# Editing a minibinder against a flavodoxin-like protein

The target is a flavodoxin-like domain-containing protein from the TACK group.

Target sequence: MVKILVLYYSRSGNTETLAKAVAEGARSVEGVTVEMKRVDYATVEDIVSCDGVAVGSPNYFGYMAGIMKDYFDKAWSVRDKLAGKPYIAFTCGGGSRNTALLSIEHVLNAFKMEKVADGIAWGLRDHGPPSERDLTPLRKLGETLAKEVLKRKVETPKE

Starting binder: SPELRKLARQFDAAEKIKDPRKRSAALIKILLAVQDFPKSPGGKRLFRRLYRRLAEERARAEAAQ

Structure prediction before any mutation:
């Protein structure tokens, strides 16, 4: 069985709502189990033990939340176990620019983790929490991650 | 369902492929195609059979080095 981790931070609940949609999409794939963890309750072993990870953060001044950055600073000690690990990323808020999303991707790419689909930078405009229309792409993103991780799990390794 | 029966026939045909790389590619295609249909007990059984079979293919490939 394939294990997907949805690792996220959320203060007001909007990023958590996006994370739930990603988890729902991933869970829809047969052979996939999903664990959701807030980053403030996660250990580095959580990301080591999963087959693929979705990383979600609010957009704080064009960057990921500081607590998420700190988590990955601590994870540097196990970076050799993260190389090649499939990931997707998503961010919540901060208007239409994707700089917070890029900050997550920059860090995960330094770990040699592998982005398997374009992330989503969902922006808050004037209208409150994410709608069902906003969540449909997040569910699809989670499904895409899960299918790709499943495929890699069953493939014969290249020499 | 007729769709799952078709996939089961494709599985049987894929098992007869002699080339291990072509066989594994065919099995993976079927495993992913199961995901396109509503969840059902038959679909879950077919998925588990395909998953187990692909795990055996991987283990044999790794042992052969």
């Amino acid at each position: 069985m394939v294990k997907i981790l949805v690792l996220y931070y959320s203060r007001s609940g909007n990023t958590e709502t996006l994370a739930k949609a990603v988890a729902e999409g991933a869970r829809s794939v047969e052979g996939v189990t999903v664990e959701m963890k807030r980053v403030d309750y996660a250990t580095v072993e959580d990301i080591v033990s999963c087959d693929g990870v979705a990383v979600g953060s609010p957009n704080y001044f064009g960057y990921m939340a500081g607590i998420m950055k700190d988590y990955f600073d601590k994870a540097w000690s196990v970076r050799d176990k993260l190389a090649g690990k499939p990931y997707i990323a998503f961010t919540c808020g901060g208007g239409s620019r994707n700089t917070a999303l890029l900050s997550i991707e920059h860090v995960l790419n330094a770990f040699k983790m592998e982005k398997v689909a374009d992330g989503i930078a969902w922006g808050l405009r004037d209208h409150g929490p994410p709608s069902e229309r906003d969540l449909t792409p997040l569910r699809k993103l989670g499904e895409t991650l899960a299918k790709e991780v499943l495929k890699r799990k069953v493939e014969t390794p290249k020499e | 369902s007729p769709e799952l029966r078709k996939l089961a026939r494709q599985f049987d045909a894929a098992e007869k492929i002699k080339d291990p790389r072509k066989r594994s590619a065919a099995l993976i295609k079927i495993l992913l195609a199961v995901q396109d249909f509503p969840k059902s007990p038959g679909g879950k059984r077919l998925f588990r059979r395909l998953y187990r079979r692909l795990a055996e293919e991987r283990a044999r490939a790794e042992a052969a080095q």

All structures and binding effects here come from computation, not from experiment.

## Alanine in place of Leu54

Problem: Leu54, in the binder's third helix, rests against target Val154. How does alanine compare with the parent sequence, the best design so far?

Solution: It ranks worse and is dropped. No reliable pose emerges, possibly because alanine is too short to cover the hydrophobic valine.

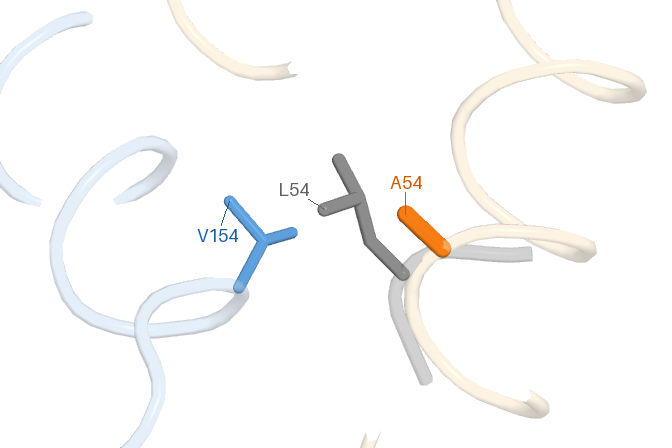
Alanine in place of Leu54, overlaid on the parent's pose by Val154, with the old side chain gray, the new orange and target residues blue. Each close-up shows one of several predicted models, with close polar atoms joined by dashes; the text counts only contacts that most of the models share.

## Valine in place of Pro38

Problem: Binder loop residue Pro38 has no lasting target contact. What does valine do here?

Solution: The variant is predicted to bind far better and becomes the parent sequence. Val38 packs against target Glu30, which also gains a salt bridge from binder Lys44, while binder Lys39 leaves target Ser28. Removing proline's backbone constraint may let the loop settle around the glutamate.

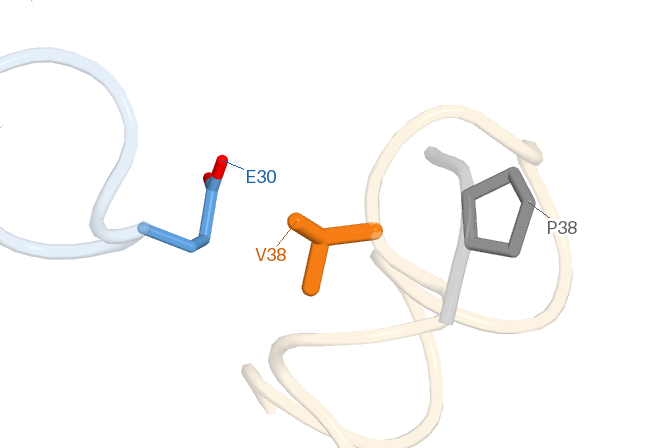
Valine in place of Pro38 near target Glu30, with the old binder overlaid on the new pose.

## Alanine in place of Glu62

Problem: Glu62, late in the binder's third helix, touches target Pro157. Does trimming it to alanine matter?

Solution: The variant ranks about the same, so the parent stays. Ala62 loses the proline. Binder Arg58 gives up a backbone hydrogen bond to target Arg152 but packs against Val154 and Glu155, and binder Leu31 reaches Val154. These shifts may cancel out.

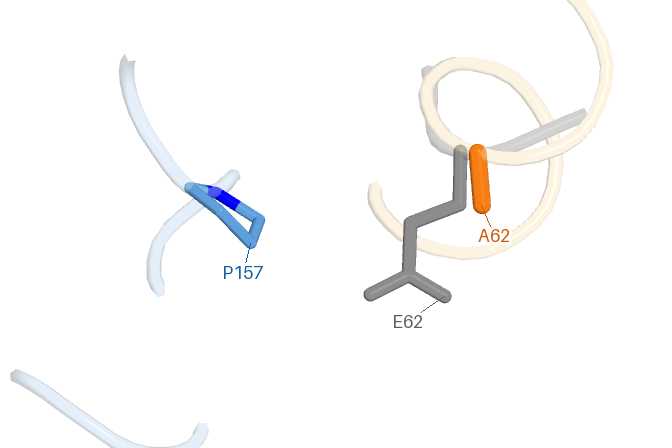
Alanine in place of Glu62, beside target Pro157.

## Asparagine in place of Asp19, leucine in place of Glu62

Problem: Binder Asp19, in a loop without steady target contact, becomes asparagine, and Glu62, against target Pro157, becomes leucine. How does the pair fare?

Solution: It is superior by the score, and both edits carry forward. Asn19 stays clear of the target, while Leu62 packs against Pro157. Binder Ile28 gains target Lys151, and binder Arg58 trades its Arg152 hydrogen bond for contact with Val154. Leucine plausibly suits the nonpolar proline ring, but neither edit is tested alone.

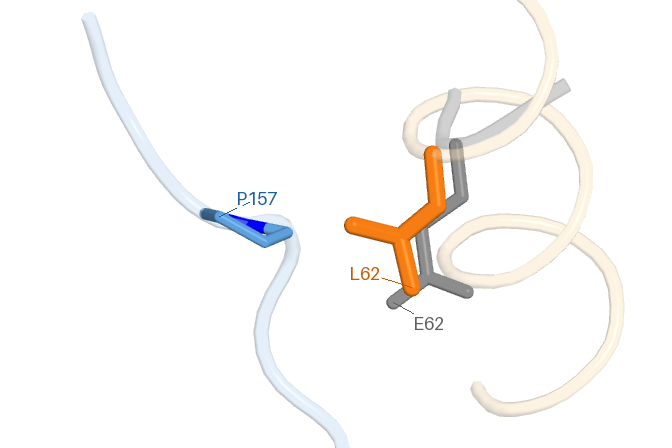
Leucine in place of Glu62, beside target Pro157.

## Histidine in place of Phe47

Problem: Phe47, in the binder's third helix, lies against target Glu30, Gly31 and Leu150. What happens with histidine?

Solution: A far weaker binder is expected, and the edit is discarded. His47 touches Glu30 and hydrogen-bonds to its backbone, but loses Gly31 and Leu150. A polar bond seemingly cannot replace broad hydrophobic coverage.

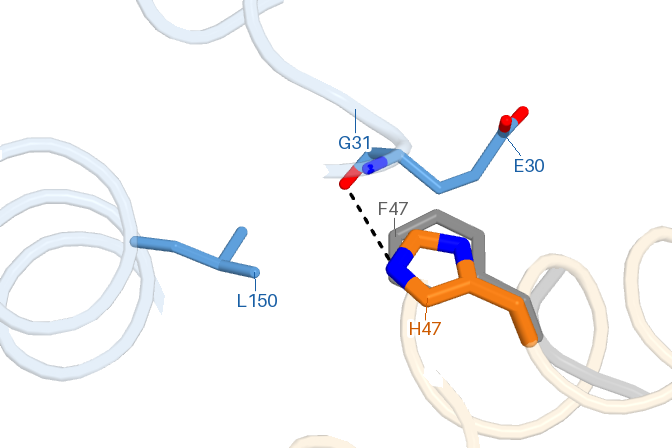
Histidine in place of Phe47, with target Glu30, Gly31 and Leu150.

## Isoleucine in place of Arg21, phenylalanine in place of Leu54

Problem: Arg21, in the binder's second helix, has no steady target contact, while Leu54 meets target Val154. How do isoleucine and phenylalanine, respectively, perform?

Solution: The pair ranks far worse and is set aside. The binder finds no dependable pose. The ring may crowd Val154, or losing arginine may disturb the binder itself; the trial cannot separate these.

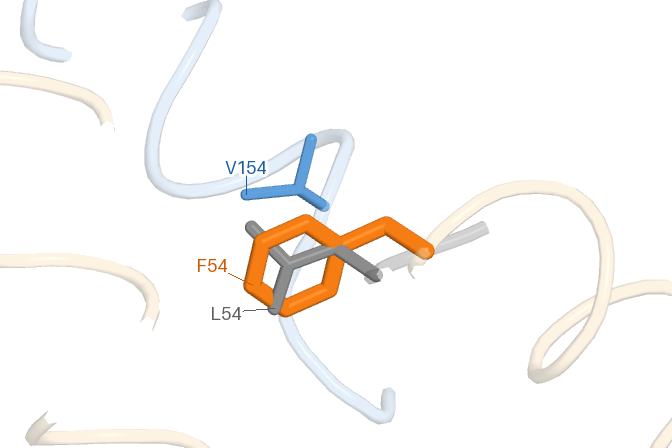
Phenylalanine in place of Leu54, near target Val154.

## Alanine in place of Leu31

Problem: Leu31, in the binder's second helix, packs against target Leu150. What follows from alanine?

Solution: This edit is expected to hurt greatly, so leucine stays. Ala31 holds no steady contact, and binder Phe47 loses target Gly31, although binder Arg48 gains a salt bridge to target Glu30. The shorter side chain probably leaves a gap in the hydrophobic packing.

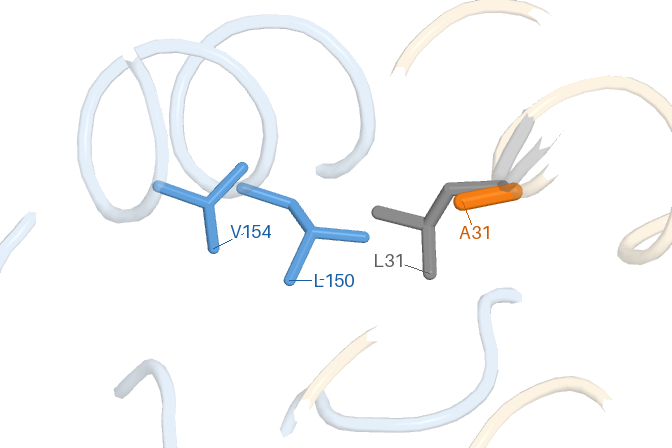
Alanine in place of Leu31, with target Leu150 and Val154.

## Tryptophan in place of Tyr51

Problem: Tyr51, in the binder's third helix, covers target Leu150 and Val154. How does tryptophan compare?

Solution: It is inferior by the score and is not kept. Trp51 retains both partners and adds target Met1 and Lys153, so the contacts do not explain the decline.

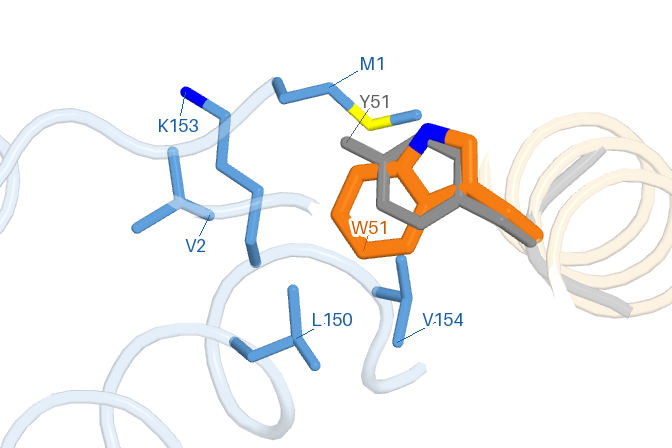
Tryptophan in place of Tyr51, among target Met1, Val2, Leu150, Lys153 and Val154.

## Proline in place of Arg58

Problem: Arg58, in the binder's third helix, touches target Val154 and Pro157 and hydrogen-bonds to the Glu155 backbone. What does proline do?

Solution: Predicted binding is far worse, and the parent stands. Pro58 loses those contacts and the pose shifts: binder Leu32 moves from target Lys147 to Lys151, while binder Leu31 meets Val154 and Ala59 meets Pro157. Proline lacks arginine's reach and hydrogen-bond donors, and probably distorts the helix too.

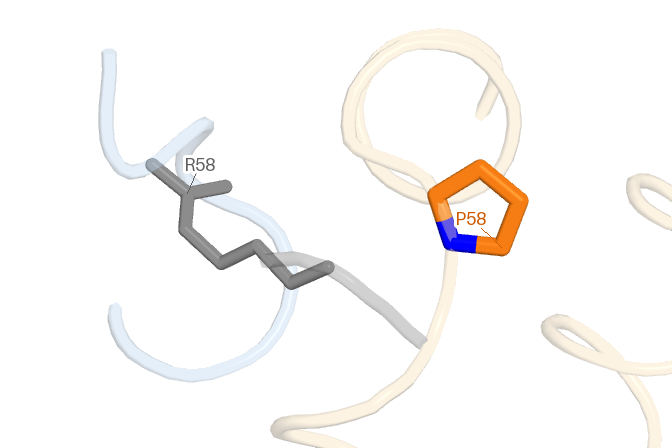
Proline in place of Arg58, with the old binder overlaid on the new pose and no target residue near enough to draw.

## Isoleucine in place of Phe47

Problem: Binder Phe47 spans target Glu30, Gly31 and Leu150. How does isoleucine fare there?

Solution: The variant ranks far worse and is dropped. It has no trustworthy pose. Together with the histidine result, this suggests the site needs a side chain both flat and hydrophobic.

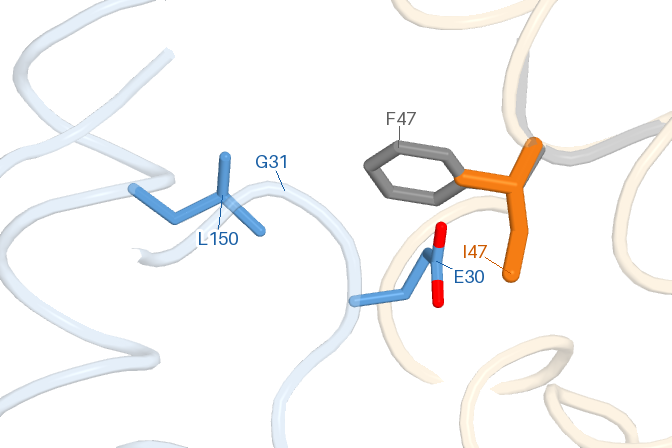
Isoleucine in place of Phe47, overlaid on the parent's pose by target Glu30, Gly31 and Leu150.

## Aspartate in place of Ser24, methionine in place of Arg58

Problem: Ser24, in the binder's second helix, grazes target Glu155 and Thr156, while Arg58 engages Val154, Glu155 and Pro157. What comes of aspartate and methionine, respectively?

Solution: The pair is expected to be a far weaker binder and is discarded. No convincing pose remains. Aspartate may repel Glu155, and methionine cannot supply arginine's hydrogen bond, so either could be responsible.

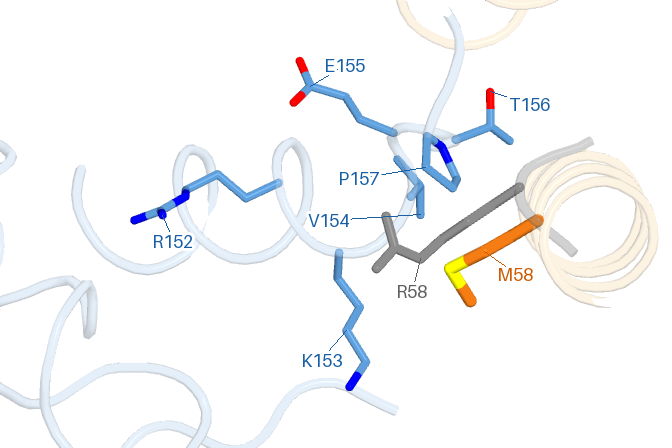
Methionine in place of Arg58, along target residues Arg152 to Pro157.

## Tyrosine in place of Lys44

Problem: Lys44, in the binder's third helix, forms a salt bridge with target Glu30. What is the effect of tyrosine?

Solution: The edit is expected to hurt, and lysine stays. Tyr44 packs against Glu30 without a salt bridge, and binder Phe47 loses target Leu150. A positive charge likely suits this acidic residue better than a neutral ring.

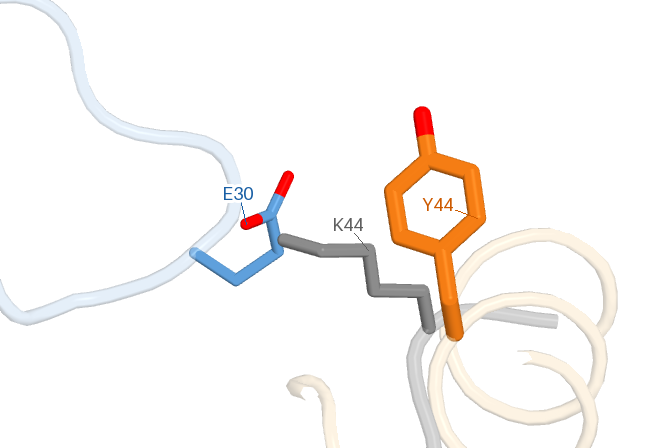
Tyrosine in place of Lys44, beside target Glu30.

## Methionine in place of Ala55

Problem: Ala55, in the binder's third helix, makes no steady target contact. What does methionine change?

Solution: This variant is predicted to bind better and becomes the parent sequence. Met55 reaches target Val154. Its long, flexible side chain probably fills space beside the valine that alanine leaves open.

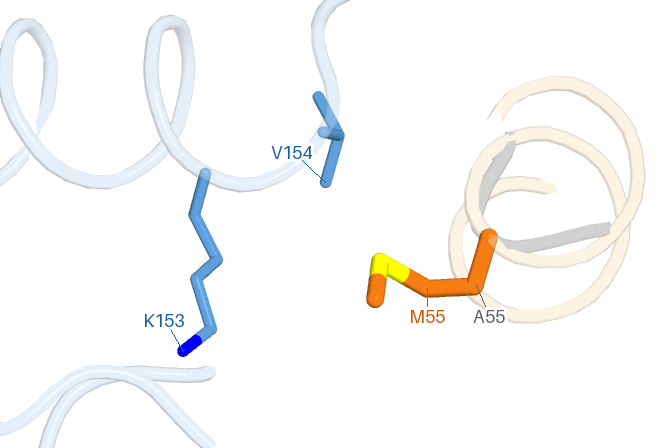
Methionine in place of Ala55, near target Lys153 and Val154.

## Aspartate in place of Ser24, tyrosine in place of Leu54

Problem: Binder Ser24 now has no steady target contact, and Leu54 still meets target Val154. How do aspartate and tyrosine, respectively, perform?

Solution: They are far inferior by the score, and neither is kept. The pose is unreliable. Charge repulsion near target Glu155 or crowding at Val154 could be the cause, but neither edit is tried by itself.

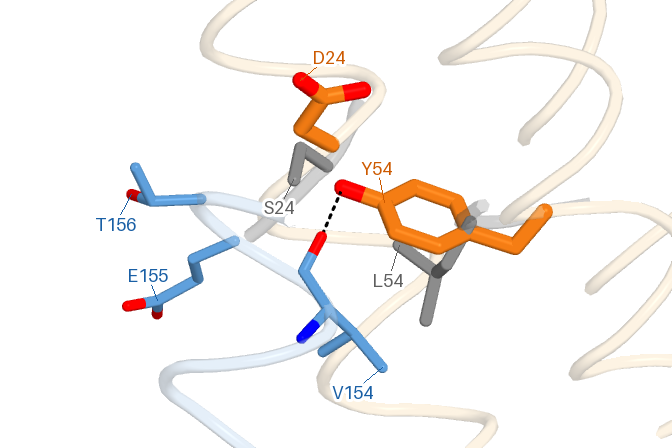
Aspartate in place of Ser24 and tyrosine in place of Leu54, with target Val154, Glu155 and Thr156.

## Alanine in place of Leu31, tyrosine in place of Leu32

Problem: In the binder's second helix, Leu31 touches target Leu150 and Val154, and Leu32 touches Lys147. What happens when they become alanine and tyrosine, respectively?

Solution: The design ranks far worse, leaving the parent unchanged. No credible pose is found. Ala31 alone causes a large decline in an earlier trial and may be enough here; tyrosine's own effect is unknown.

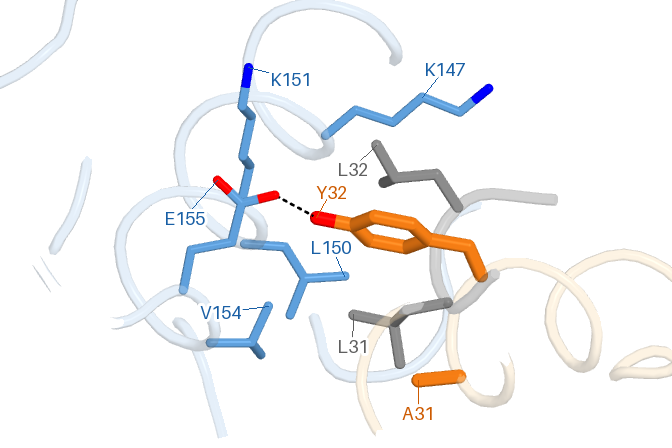
Alanine in place of Leu31 and tyrosine in place of Leu32, with target Lys147, Leu150, Lys151, Val154 and Glu155.

## Phenylalanine in place of Met55

Problem: Binder Met55 lies against target Val154. How does phenylalanine compare?

Solution: It is predicted to bind far worse, so methionine stays. Phe55 makes no lasting target contact. The rigid ring presumably cannot bend toward the valine as methionine can.

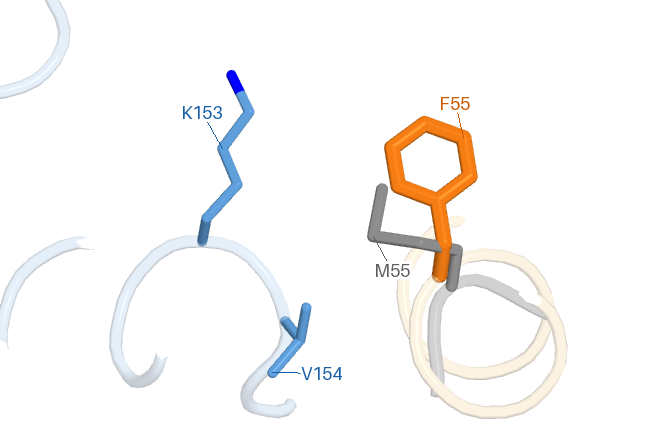
Phenylalanine in place of Met55, near target Lys153 and Val154.

## Phenylalanine in place of Leu31

Problem: Binder Leu31 sits against target Leu150 and Val154. What does phenylalanine do here?

Solution: A weaker binder is expected, and the edit is dropped. Phe31 keeps both partners, and binder Leu32 and Met55 gain target Lys151 and Lys153, respectively. However, binder Ile28 loses Val154 and Tyr51 loses Leu150. The ring may displace its neighbours, making leucine a better size than either phenylalanine or alanine.

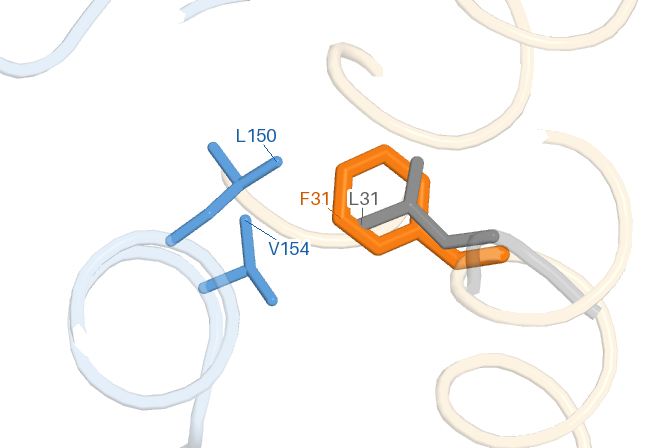
Phenylalanine in place of Leu31, against target Leu150 and Val154.

## What this target wants from a binder

The best design carries Asn19, Val38, Met55 and Leu62. It ranks far better than the start, with a confidently predicted interface.

Final binder: SPELRKLARQFDAAEKIKNPRKRSAALIKILLAVQDFVKSPGGKRLFRRLYRRLMEERARALAAQ

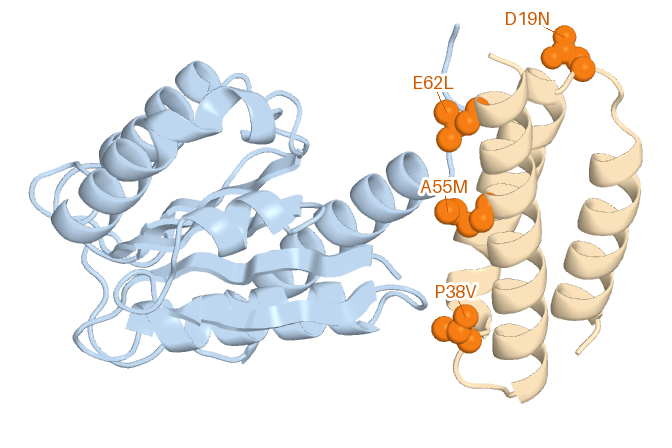
The whole final complex, with the target pale blue, the binder pale orange and side chains that differ from the start as orange spheres.

The predictions favor closely fitted hydrophobic packing over target Leu150 and Val154. On the binder, that means leucine at 31 and 54, phenylalanine at 47, tyrosine at 51 and flexible methionine at 55, alongside the untested Ile28.

Around target Glu30, they favor valine at binder position 38 and positively charged lysine at 44, with the untested Gln35 bonding to the target backbone. Along target Glu155 to Pro157, they favor arginine at 58 and, less certainly, leucine at 62, which arrives together with Asn19.

The predictions argue against shrinking binder Leu31 or Leu54, placing bulkier rings at 31, 51 or 55, replacing Phe47 with histidine or isoleucine, and putting proline at 58. Aspartate at 24 and aromatic residues at 54 are suspect, though seen only in paired edits.